# Nanobody mutations against a Sel1 repeat family protein from Chryseobacterium

Target sequence: MFSCRTDPKNKDRDEFDAALIKKSSDLQLSGEYEALIELNIEYLKKAAKMGYKEGIGLCYLNMAEVNVSAGNYEKALFFSIKQKKI

Starting nanobody, numbered sequentially along the chain: QVQLVESGGGLVQAGGSLRLSCAASGNLGILATMGWYRQTPGSQRELVATIVVVGGRVAGNTNYVDSVKGRFTISGDNAKNTVYLQMSSLKPEDTAVYYCNLVKKRGVLGPGTNYWGQGTQVTVSS

Predicted starting complex, target first:
Amino acid sequence: MFSCRTDPKNKDRDEFDAALIKKSSDLQLSGEYEALIELNIEYLKKAAKMGYKEGIGLCYLNMAEVNVSAGNYEKALFFSIKQKKI
Amino acid sequence: QVQLVESGGGLVQAGGSLRLSCAASGNLGILATMGWYRQTPGSQRELVATIVVVGGRVAGNTNYVDSVKGRFTISGDNAKNTVYLQMSSLKPEDTAVYYCNLVKKRGVLGPGTNYWGQGTQVTVSS
């Protein structure tokens, strides 16, 4: 469940989470949905290289929600299903 | 559903320390924020500290209200599925009922579902 804060993986994961959340929030507030999707695809690849399953889930969660906002309901469903498998 | 149970409140002298615990159970989802709020009679609950939770992992991403910065620390213990608020240099003004909160999020800016604990009294005497 929760990890020791001195674990090197936790530092990398904290940095991943903070950067993704901040950048995604900024793009969502400015309505830059295409850039938001591209960012989360970039971070998805990063999370996969790190073996960071929860980071993958976060990317899918964001992509599902942004596609709902943009009216791309087929894509929103696709990412929602992917997120639930995490 | 998510359930939150606080513990660790009590009476302490000014300048003293206290550690609050919040045990979480249920499905926290992929993205959540856990935190502590406090309330005095006649006032609204005010934010004290928050910490980001990703897939059940308590991240090192924290936020504090200015009045507690440097004195309070929020942290977690994965083995016990528990979030803590370490309170140091306590002042009479910190006297309040402290509530654990969890917001289960659908995305970074999406709406969330709030869950609250029962509250634990902290009383700081002069």

All structures and changes in binding described here were predicted by computation, and none was checked by experiment.

Round 1. The binder received tyrosine in place of Leu31 (CDR1) and phenylalanine in place of Leu109 (CDR3). It ranked better and became the best design so far. Tyr31 kept the contact with the target's Leu58 and added Ile21. Leu109 had rested on the target's Ser25, Gln28 and Leu29, whereas Phe109 lay against Ser24, Gln28, Leu36, Asn62, Glu65 and Val66. The larger rings probably covered more nonpolar surface, offsetting the loss of hydrogen bonds from binder Gly60 and Asn61 to the target's Asp14.

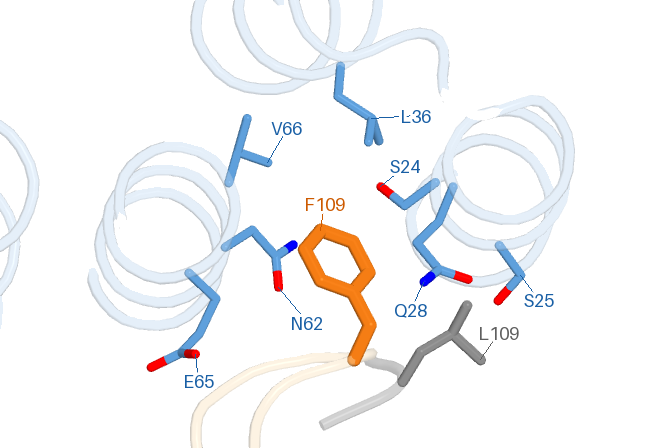
Phenylalanine in place of Leu109 near Gln28, Leu36 and Val66, with the old side chain gray, the new one orange and target residues blue. These views use one predicted model apiece and draw its polar contacts as dashes; some don't hold up in repeat predictions, and the text doesn't count them.

Round 2. With arginine in place of Ile30 and threonine in place of Val108, the binder ranked far worse. Arg30 formed a salt bridge with the target's Glu54 but gave up Leu58, while Thr108 exchanged packing on the target's Asn62 for an extra hydrogen bond to it. Polar groups must shed water to bind, and these new bonds may not have repaid that cost.

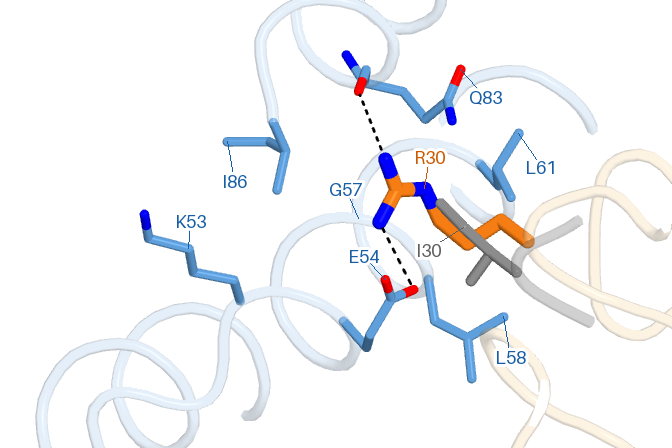
Arginine in place of Ile30, with target Glu54, Gly57, Leu58, Leu61 and Gln83.

Round 3. Serine in place of Arg57 (CDR2), together with isoleucine in place of Gly107 (CDR3), had a strongly negative predicted effect. No reliable complex emerged. Arg57 had formed salt bridges with the target's Asp14 and Asp17 and a hydrogen bond to Tyr52, which a short, neutral serine could hardly replace. Gly107 had only grazed the target, but isoleucine may have crowded it.

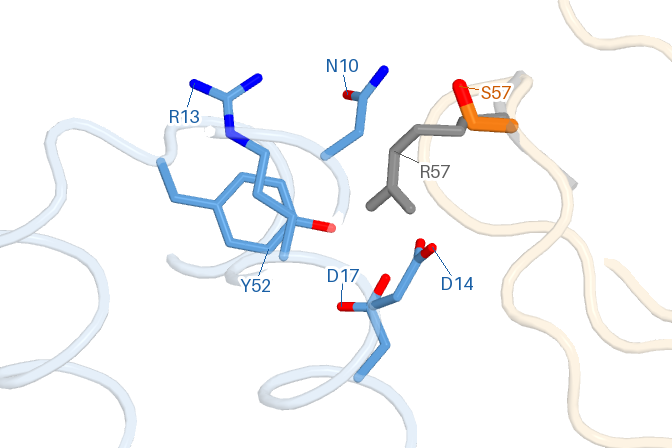
Serine in place of Arg57, laid onto the earlier pose beside target Asp14, Asp17 and Tyr52.

Round 4. Phenylalanine in place of Tyr31 and threonine in place of Gly107 ranked far worse, and the binder could not be placed with confidence. Phenylalanine retains the ring that had touched the target's Ile21 and Leu58, so the branched side chain at 107 seemed the likelier cause.

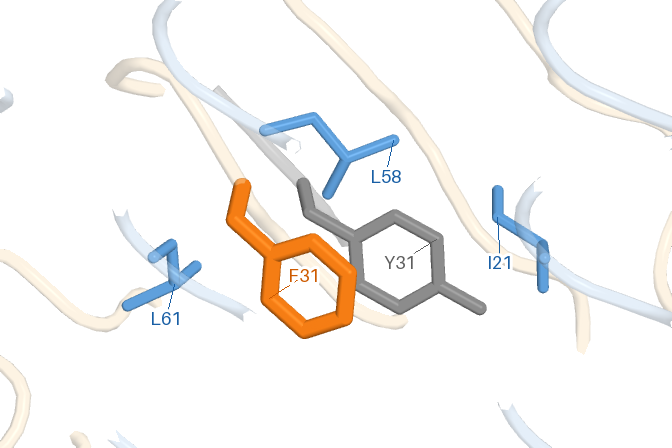
Phenylalanine in place of Tyr31, with target Ile21, Leu58 and Leu61.

Round 5. Predicted affinity fell sharply with threonine in place of Tyr31 and alanine in place of Pro111. The binding geometry became uncertain. Threonine was probably too short to span the target's Ile21 and Leu58. Pro111 had only brushed the target's Glu65, though it may have shaped CDR3.

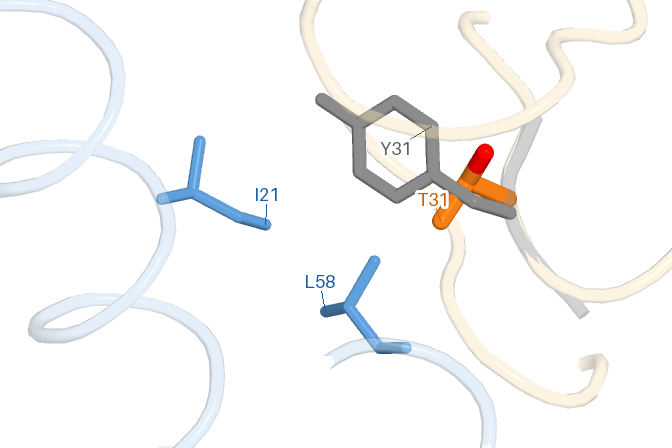
Threonine in place of Tyr31, with target Ile21 and Leu58.

Round 6. Isoleucine in place of Val54 and arginine in place of Lys105 had a positive predicted effect, and both were carried forward. Val54 had leaned on the target's Asp17, while the longer Ile54 packed against Glu54 and Leu58, plausibly a better setting for a hydrocarbon side chain. Binder Gly60 and Asn61 also regained their hydrogen bonds to the target's Asp14. Arg105 made only faint contact with the target's Leu61, and its share of the gain was unknown.

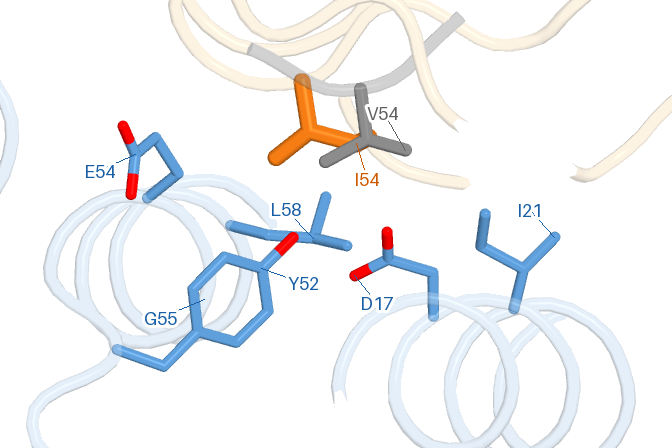
Isoleucine in place of Val54, with target Asp17, Glu54 and Leu58.

Round 7. Leucine in place of Phe109 ranked worse than the best design so far. It kept the target's Gln28 and Leu36 and picked up Ser24 and Asn62, but lost Tyr33, Glu65, Val66 and Ser69. This lone reversal supported a contribution from Phe109 in round 1, probably because the ring filled the space between these target residues more fully.

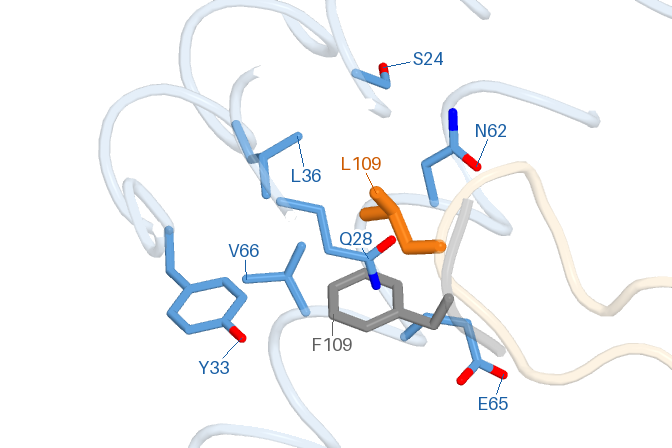
Leucine in place of Phe109, with target Gln28, Tyr33, Leu36 and Val66.

Round 8. The binder took asparagine in place of Gly55 and tryptophan in place of Gly107, and predicted affinity dropped steeply. No dependable pose was found. Gly55 had lain just beside the target's Glu54, and Gly107 beside Leu61, Asn62 and Glu65. Glycine allows close approach and unusual backbone angles, and either mutation could have removed those advantages.

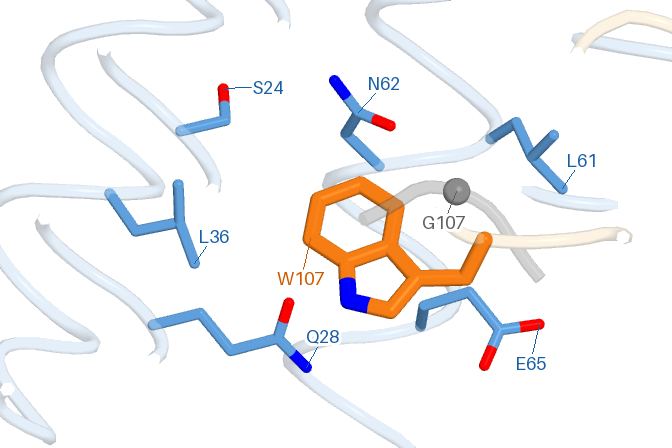
Tryptophan in place of Gly107, with target Leu61, Asn62 and Glu65.

Round 9. Glutamine in place of Arg105, paired with serine in place of Gly107, ranked far worse. Gln105 skimmed the target's Leu61 just as arginine had. Ser107 pressed against the target's Glu65, while binder Arg106 lost its packing on that residue and Val108 lost the target's Ser25. Even a small side chain at 107 may have displaced its neighbors.

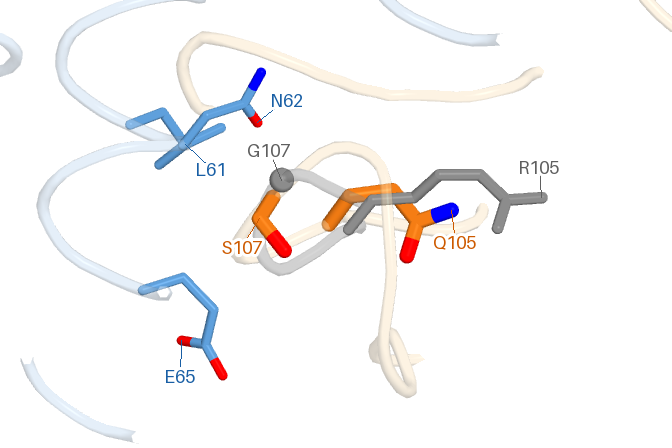
Serine in place of Gly107 and glutamine in place of Arg105, with target Leu61, Asn62 and Glu65.

Round 10. The predicted effect of leucine in place of Tyr31 and isoleucine in place of Ala59 was strongly negative. The model gave no trustworthy complex. Leucine had reached the target's Leu58 in the starting design, so its return seemed an incomplete explanation. Ala59 had sat at the edge of the target's Asp14 and Asp17, where a bulky nonpolar group may have fitted poorly.

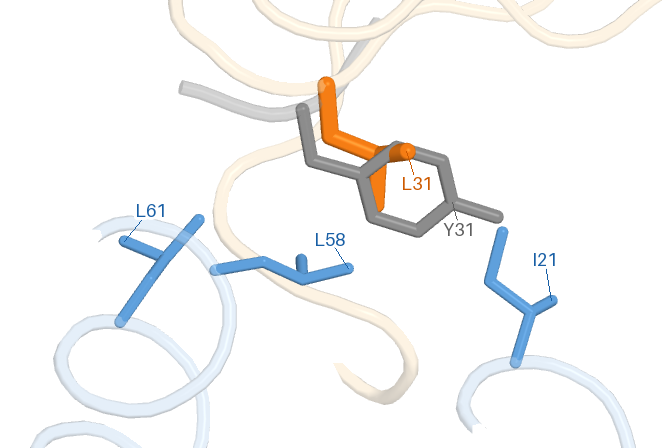
Leucine in place of Tyr31, with target Ile21, Leu58 and Leu61.

Round 11. Asparagine in place of Ile54 and lysine in place of Arg57 ranked far worse, leaving the binder's position unresolved. Asparagine put a polar amide where isoleucine had packed on the target's Leu58. Lysine kept the charge that had paired with the target's Asp14 and Asp17, though with a different shape.

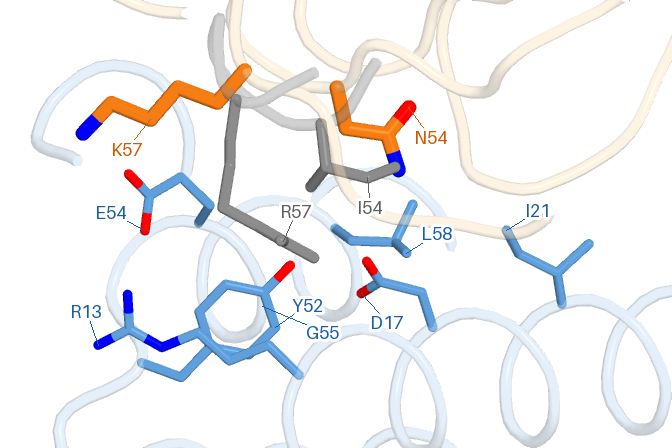
Asparagine in place of Ile54 and lysine in place of Arg57, laid onto the earlier pose near target Asp17, Tyr52 and Leu58.

Round 12. Leucine in place of Val52 left predicted affinity about unchanged and was not kept. A glancing contact with the target's Ile21 became full packing, but binder Val108 lost the target's Asn62 and Phe109 lost Ser69. The added contact brought no net benefit.

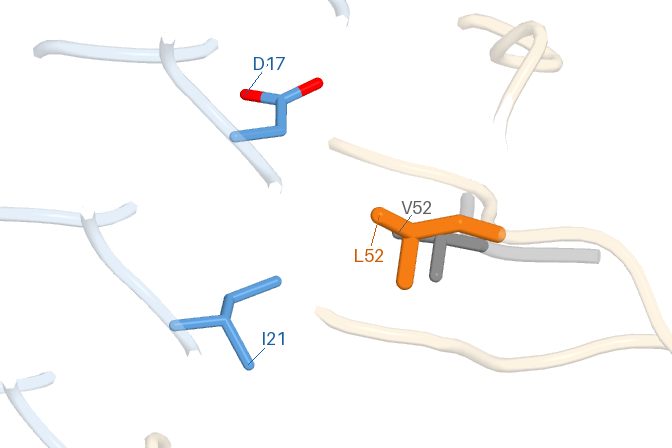
Leucine in place of Val52, with target Asp17 and Ile21.

Round 13. With arginine in place of Gly55, predicted affinity fell heavily. No convincing pose remained, although the target's nearby Glu54 offered an opposite charge. As this mutation stood alone, it suggested that CDR2 needed glycine's small size or backbone freedom here.

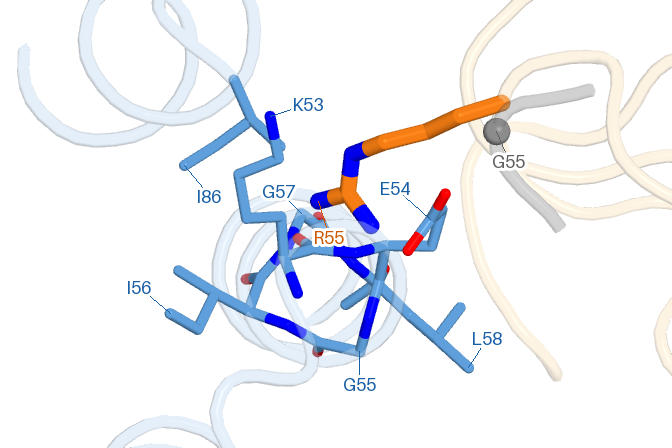
Arginine in place of Gly55, laid onto the earlier pose near target Lys53, Glu54 and Leu58.

Round 14. Proline in place of Gly110 raised predicted affinity and gave a new best design so far. Glycine had made no consistent contact, and proline only brushed the target's Gln28, so contacts did not explain the gain. Proline restricts the backbone and may have steadied the loop carrying Val108 and Phe109.

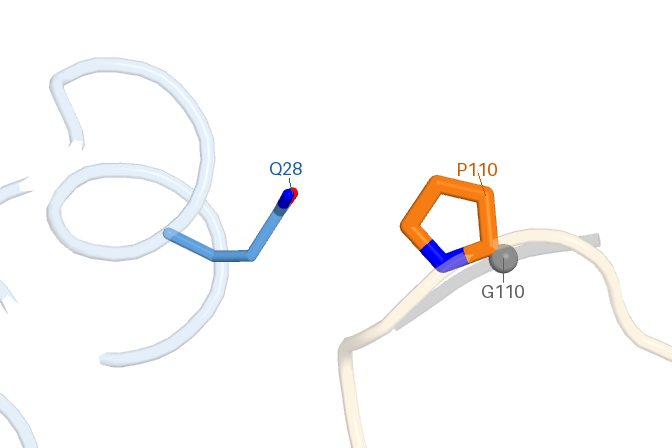
Proline in place of Gly110, with target Gln28.

Round 15. Leucine in place of Arg57 and histidine in place of Arg106 ranked far worse. No binding arrangement was credible. Arg57 had paired with the target's Asp14 and Asp17, and Arg106 with Glu65. Leucine is uncharged and histidine mostly so at neutral pH, so both acidic sites probably lost their partners.

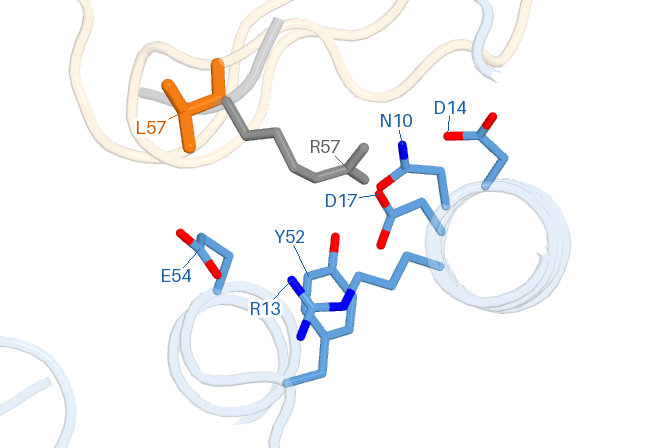
Leucine in place of Arg57, with target Asp14, Asp17, Tyr52 and Glu54.

Round 16. Leucine in place of Val52, now alongside Pro110, had an essentially neutral predicted effect. It again packed on the target's Ile21, this time with no losses elsewhere, which suggested that extra bulk here mattered little. Valine stayed.

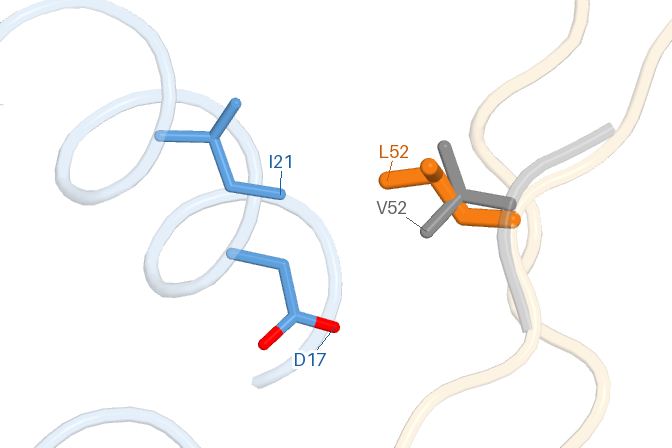
Leucine in place of Val52, shown with target Asp17 and Ile21.

Round 17. Lysine in place of Arg57, on its own, ranked about the same and was not adopted. It left the target's Arg13, Asp14, Asp17 and Tyr52 and formed a salt bridge with Glu54 instead. A positive charge apparently could use either acidic partner site, which pointed to Asn54 as the likelier problem in round 11.

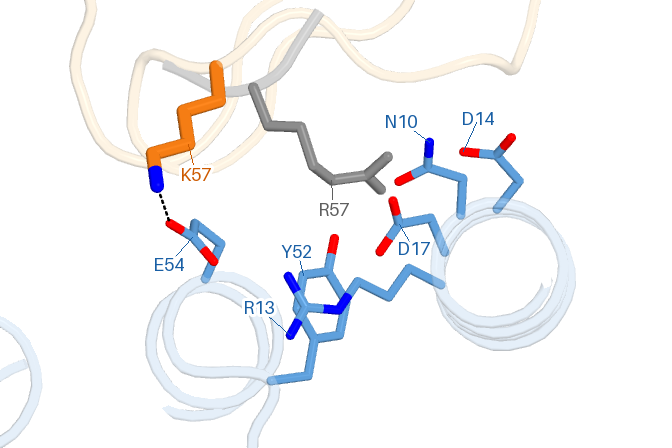
Lysine in place of Arg57, with target Asp14, Asp17, Tyr52 and Glu54.

Round 18. Alanine in place of both Gly55 and Gly107 lowered predicted affinity greatly. Ala55 packed on the target's Glu54, and Ala107 on Leu61, Asn62 and Glu65. However, binder Val108 lost its packing and backbone hydrogen bond with the target's Asn62, and Arg57 came close to the like-charged Arg13. The added methyl groups may have pushed the loops out of position.

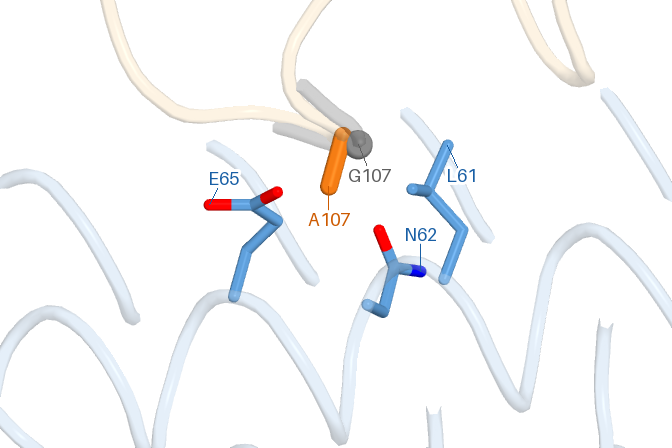
Alanine in place of Gly107, with target Leu61, Asn62 and Glu65.

Round 19. Serine in place of Arg57 and proline in place of Arg106 ranked far worse, with no well-defined complex. Neither could maintain the salt bridges to the target's Asp14, Asp17 and Glu65, and proline may also have distorted CDR3.

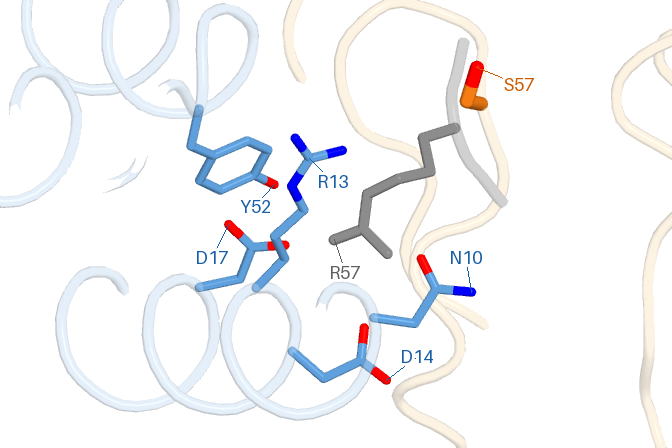
Serine in place of Arg57, laid onto the earlier pose near target Arg13, Asp14, Asp17 and Tyr52.

The best design overall came from round 14 and carried Tyr31, Ile54, Arg105, Phe109 and Pro110. It ranked far better than the starting nanobody, and its interface was predicted with confidence.

Final sequence: QVQLVESGGGLVQAGGSLRLSCAASGNLGIYATMGWYRQTPGSQRELVATIVVIGGRVAGNTNYVDSVKGRFTISGDNAKNTVYLQMSSLKPEDTAVYYCNLVKRRGVFPPGTNYWGQGTQVTVSS

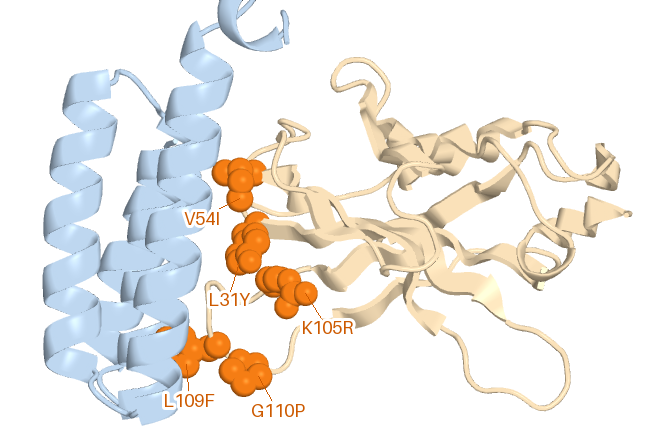
The final complex, with the target pale blue, the binder pale orange and side chains that differ from the start as orange spheres.

For this target, the predictions favored nonpolar or aromatic side chains at binder positions 30, 31 and 54, gathered around the target's Leu58. In CDR3 they favored Val108, with its backbone bonded to the target's Asn62, an aromatic ring at 109 against Tyr33, Leu36 and Val66, and proline at 110. Arginine or lysine at binder position 57 suited the target's acidic Asp14, Asp17 or Glu54, while binder Gly60 and Asn61 held Asp14 and Arg106 paired with Glu65.

The predictions disfavored polar replacements in the nonpolar contacts, loss of those positive charges, and any side chain tried at binder Gly55 or Gly107. Of these warnings, only the one for Gly55 rested on a mutation tested alone, so the others remained inferences from pairs.